# Fitting a nanobody to Ecp2

The site on this Ecp2 effector domain protein from leotiomyceta poses a mixed chemical problem: aromatic and aliphatic side chains lie among polar groups that need hydrogen-bond partners when covered. The starting nanobody meets it mainly through its third binding loop, CDR3. All structures and outcomes here are computed rather than measured, and real binding may differ.

Target sequence: MKTSSLLLVLTSTATATVYKRFNFPGLEHMVAGQRLFPANVIAGFNADYSEYNASSWAKYVLAQCQGQFNASCDSTISLSAINSGTPKTRDWFGYVFRGGVPSKSDYHKAEQVEDTVVYIAQNKTRAH

Starting nanobody: QVQLVESGGGLVQAGGSLRLSCAASGFTVSTYVMGWYRQAPGKQRELVAAITTDGDTKYGDSVKGRFTISRGNAKNTVYLQMNSLSVEDTAVYYCARAFEFDGRIFYTDNGDYWGQGTQVTVSS

Numbering is sequential along each chain, not by an antibody scheme. Target residues are marked as such; all others are the binder's. Each candidate is compared with the working design, the best so far.

## 1. D102S

Q: What does D102S do in CDR3?

A: It is predicted to bind more weakly and is dropped. D102 hydrogen-bonds to target H108 and rests against target A110. The serine variant cannot be placed reliably, so whether losing those contacts is the cause remains unclear.

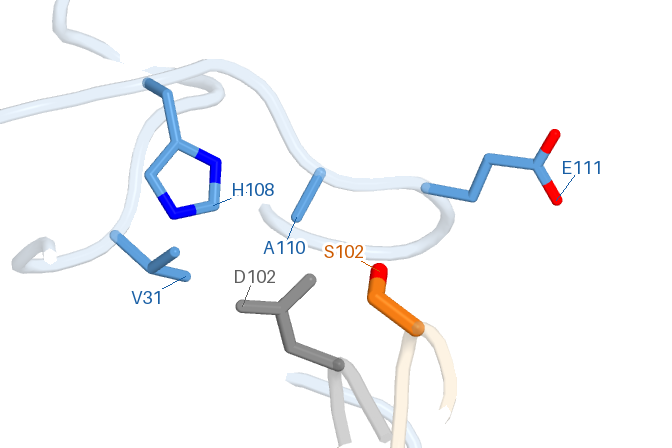
D102S near target H108 and A110, with the old side chain gray, the new one orange and target residues blue. The close-ups each come from a single predicted structure, whose polar contacts are dashed; some don't hold up in repeat predictions, and the text doesn't count them.

## 2. T31S + D102G + Y107W

Q: How does T31S + D102G + Y107W fare?

A: It is far superior by the score and becomes the working design. In CDR3, Y107 only grazed the target, whereas W107 lies against target F37, P38 and V41, and its backbone hydrogen-bonds to target Y95. G102 gives up the bond to target H108, while CDR1 position 31 still just brushes target T86. R104 gains a hydrogen bond to the backbone of target F37, and T108 now meets target Y95. The larger ring plausibly buries more nonpolar surface, but no single swap can be credited.

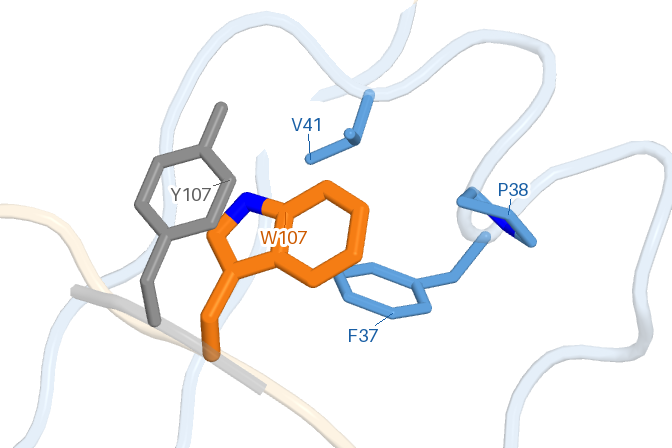
Y107W beside target F37, P38 and V41.

## 3. T108K

Q: What if T108K puts a positive charge in CDR3?

A: The calculation strongly disfavors it, so T108 stays. Threonine nestles against target G44, F45, N46 and Y95, hydrogen-bonding to that asparagine. The variant has no dependable pose; lysine is probably too long and too costly to bury here.

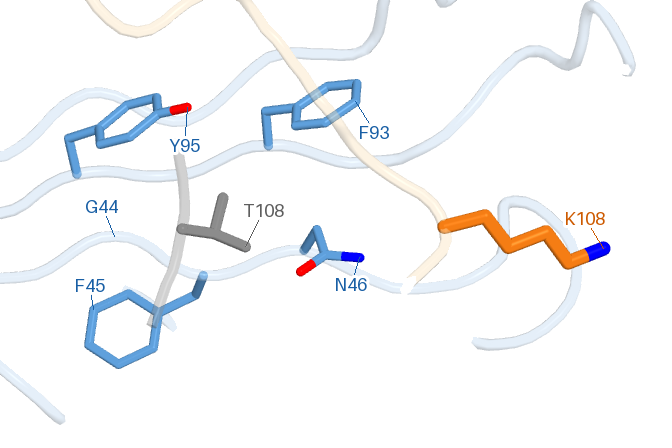
T108K laid onto the working design's pose, with target G44, F45, N46 and Y95.

## 4. T108D

Q: And the opposite charge, T108D?

A: It is far inferior by the score and is set aside, again without a trustworthy placement. Aspartate is close to threonine in size, so length alone seems an insufficient explanation. The patch around target F45 and N46 may resist either charge.

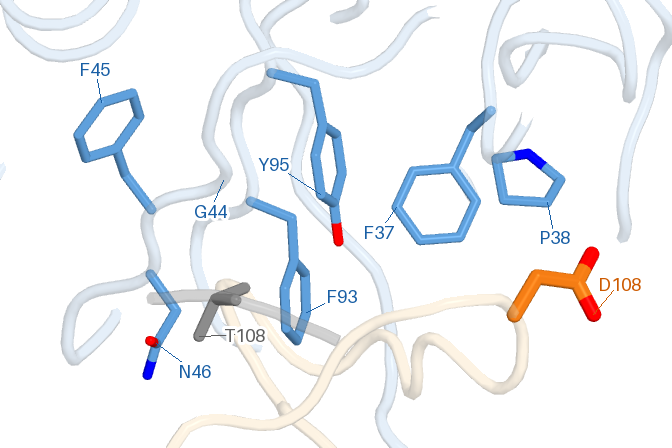
T108D laid onto the working design's pose, with target F45, N46, F93 and Y95.

## 5. S31D

Q: What follows from S31D in CDR1?

A: It is predicted to bind more tightly and is carried forward. A glancing contact with target T86 becomes a backbone-to-backbone hydrogen bond, so aspartate may act indirectly by positioning the loop. Meanwhile, framework Q44 trades a hydrogen bond to the backbone of target A39 for contact with target R98.

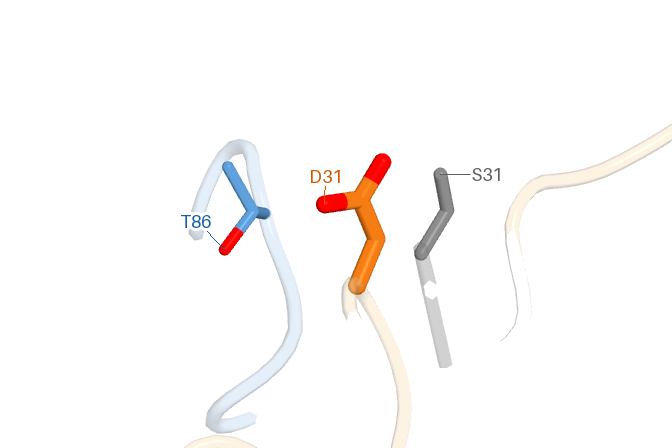
S31D beside target T86.

## 6. D31G + G102D + F106L

Q: How does D31G + G102D + F106L compare?

A: It is heavily disfavored by the calculation, and none of it is kept. G31 retains the backbone bond with target T86, D102 regains its bond to target H108, and L106 still meets target F37 and Y95. F101 and D109 even add contacts, although R104 loses its bond to the backbone of target F37. Leucine may suit those aromatic neighbors less well than a ring, but the contacts do not settle the cause.

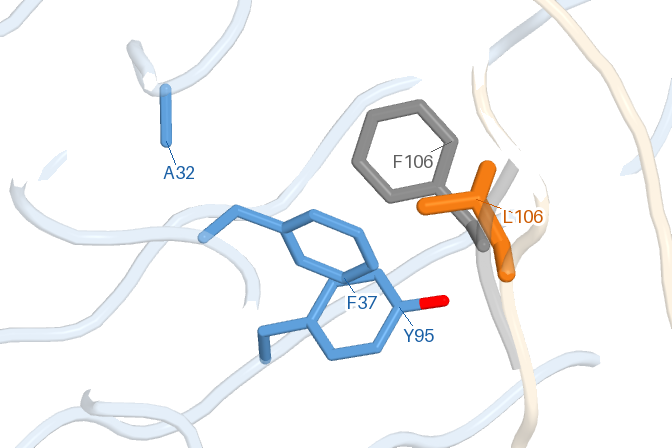
F106L among target A32, F37 and Y95.

## 7. G102P

Q: What does G102P do to CDR3?

A: Predicted binding is much weaker, so glycine remains. G102 only skims target A110 and E111, yet the proline variant yields no reliable pose. Proline restricts the backbone and removes its NH, which may prevent the loop's bound shape.

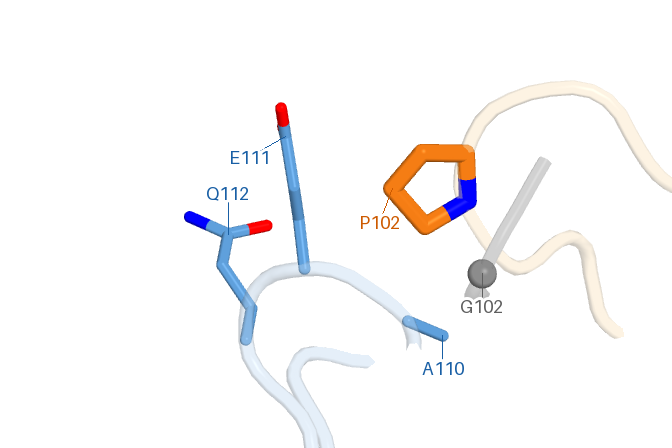
G102P near target A110, E111 and Q112.

## 8. D109Y

Q: How does the CDR3 swap D109Y perform?

A: By the score it is far inferior, and D109 stays. That residue pairs backbone to backbone with target G44, and its side chain bonds to the same glycine's backbone. The variant's placement is uncertain, but a bulky tyrosine probably cannot reproduce this short-range arrangement.

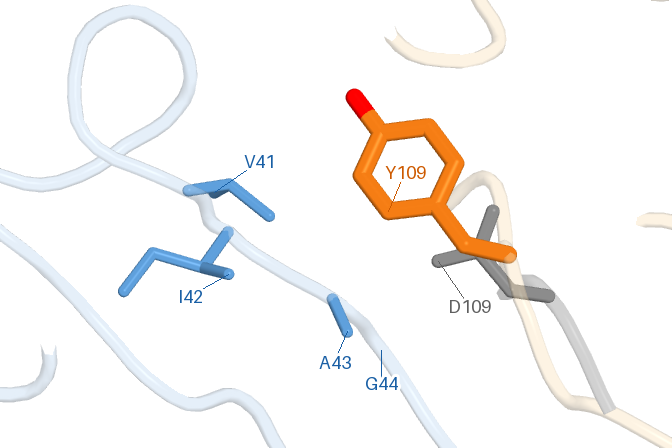
D109Y beside target V41, I42, A43 and G44.

## 9. F106Y

Q: What comes of adding a hydroxyl in CDR3 with F106Y?

A: The calculation favors it, and it joins the working design. Y106 keeps the ring contacts with target F37 and Y95. R104 now also leans on target F37, while Q44 loses its contact with target R98. The hydroxyl shows no hydrogen bond to the target, so the gain may reflect a subtle repacking.

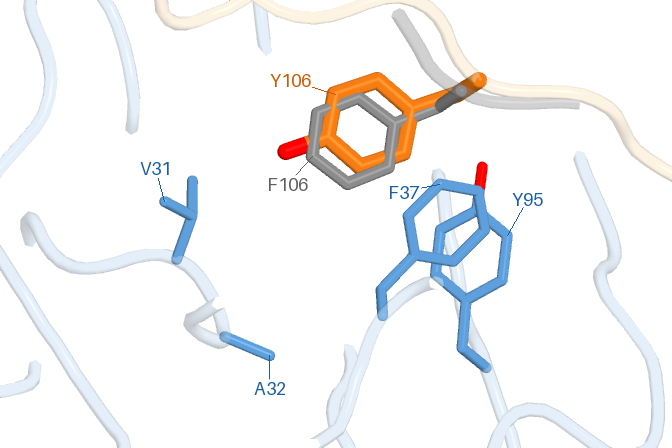
F106Y among target V31, A32, F37 and Y95.

## 10. F101L + G102E + T108L

Q: What happens with F101L + G102E + T108L, all in CDR3?

A: This candidate is predicted to bind far more weakly and is dropped; its pose is unresolved. F101 covers a hydrophobic patch of target V31, L79, A81 and F93, which leucine may fill less fully. L108 cannot make threonine's side-chain bond to target N46, and E102 adds bulk and charge where glycine skimmed target A110. Any of these could contribute.

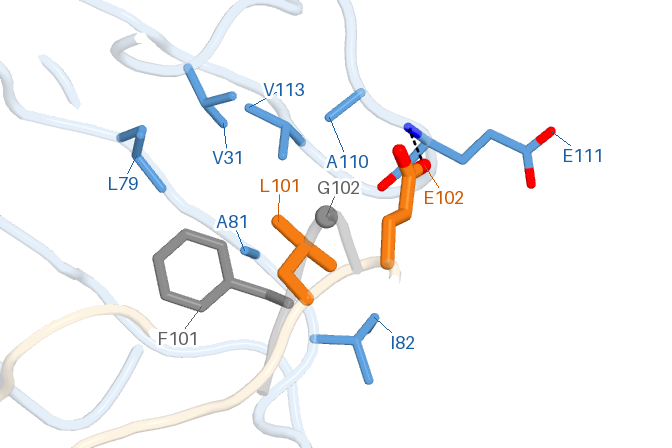
F101L + G102E near target V31, L79, A81 and A110.

## 11. F99H + Y106L + N110G

Q: Where does the CDR3 combination F99H + Y106L + N110G rank?

A: It is far inferior by the score and is not kept. In the working design, F99 contacts target N46 and F93, and Y106 meets target F37 and Y95. N110 touches target F45 and bonds to the backbone of target N46. No credible pose emerges, but smaller or more polar replacements plausibly erode these contacts together.

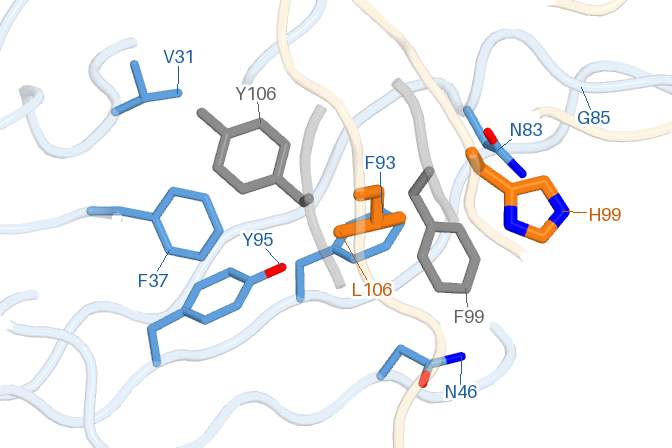
F99H + Y106L laid onto the working design's pose, with target F37, N46, F93 and Y95.

## 12. E100K + F101R + D112T

Q: What if E100K + F101R + D112T makes CDR3 more positive?

A: The calculation strongly disfavors it, and the working design stands. E100 hydrogen-bonds to target S84 through both backbone and side chain, while D112 hardly reaches target N46. Putting arginine on the hydrophobic patch under F101 looks costly, though combined swaps and an uncertain pose leave that an inference.

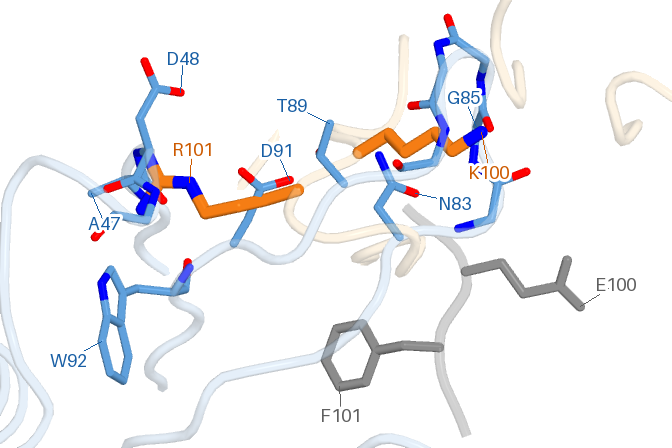
E100K + F101R laid onto the working design's pose, with target N83, S84, G85 and T86.

## 13. T53Q + F101Y + T108L

Q: What is the effect of T53Q + F101Y + T108L?

A: Much weaker binding is predicted, with no reliable pose, and the candidate is discarded. Glutamine lengthens the CDR2 residue resting on target G85, tyrosine brings a hydroxyl toward the hydrophobic patch, and leucine removes the hydroxyl that bonds to target N46. Their separate effects are unknown.

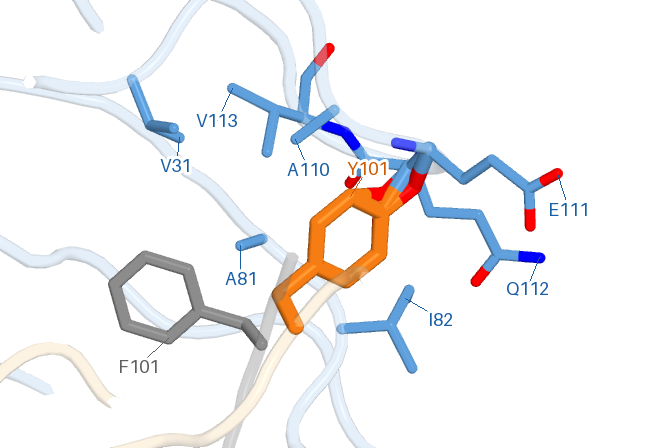
F101Y near target V31, A81, I82 and V113.

## 14. T53H

Q: How does T53H fare in CDR2?

A: It is about level by the score, so T53 stays. Histidine keeps the contact with target G85 and adds target S84, which E100 now also lies against. Extra contact along this target loop brings no evident benefit.

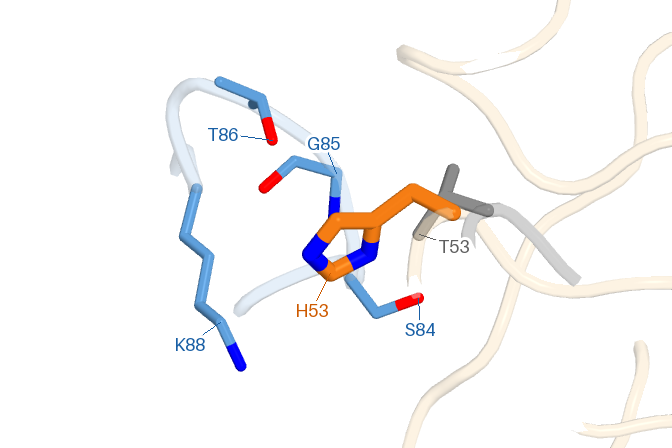
T53H beside target S84, G85, T86 and K88.

## 15. V33A

Q: What does trimming a CDR1 side chain with V33A do?

A: It is strongly disfavored by the calculation, so V33 remains. Valine only brushes target S84, and alanine makes no steady contact. T53 also loses its contact with target G85, suggesting that valine supports the neighboring loop.

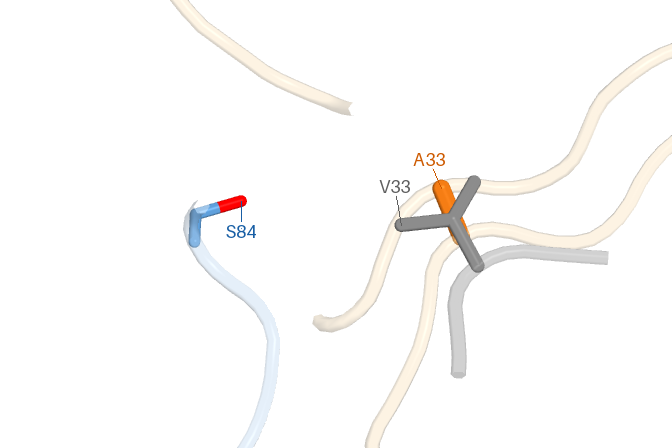
V33A near target S84.

## What the predictions favor

The best design overall is candidate 9, far superior to the start by the score and with a confidently predicted interface. Relative to the start, it carries T31D + D102G + F106Y + Y107W.

Final nanobody: QVQLVESGGGLVQAGGSLRLSCAASGFTVSDYVMGWYRQAPGKQRELVAAITTDGDTKYGDSVKGRFTISRGNAKNTVYLQMNSLSVEDTAVYYCARAFEFGGRIYWTDNGDYWGQGTQVTVSS

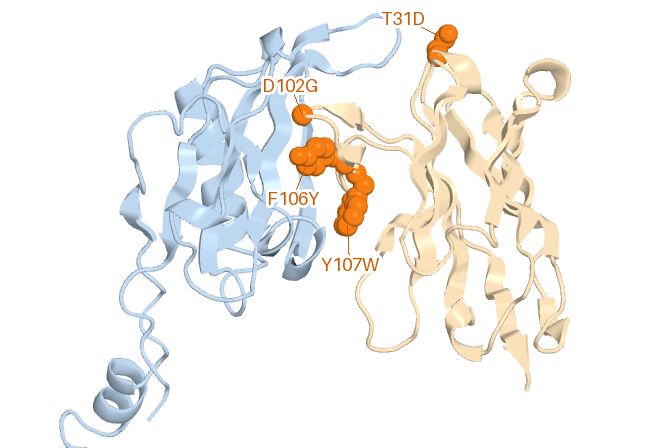
The final complex, with the target pale blue, the binder pale orange and side chains that differ from the start as orange spheres.

The predictions favor an aromatic CDR3: F99 against target N46 and F93, F101 on the patch around target L79, and Y106 and W107 around target F37. Of these preferences, only tyrosine over phenylalanine at 106 is tested alone.

They also favor short polar side chains, T108, D109 and N110, hydrogen-bonding along the target strand from G44 to N46. E100 and D31 bond to the target loop at S84 and T86. Glycine at 102 belongs to the best combination, valine is preferred to alanine at 33, and position 53 accepts threonine or histidine.

The calculations argue against either charge at 108, tyrosine at 109, and proline or serine at 102. Less directly, they also discourage removing the rings at 101 and 106.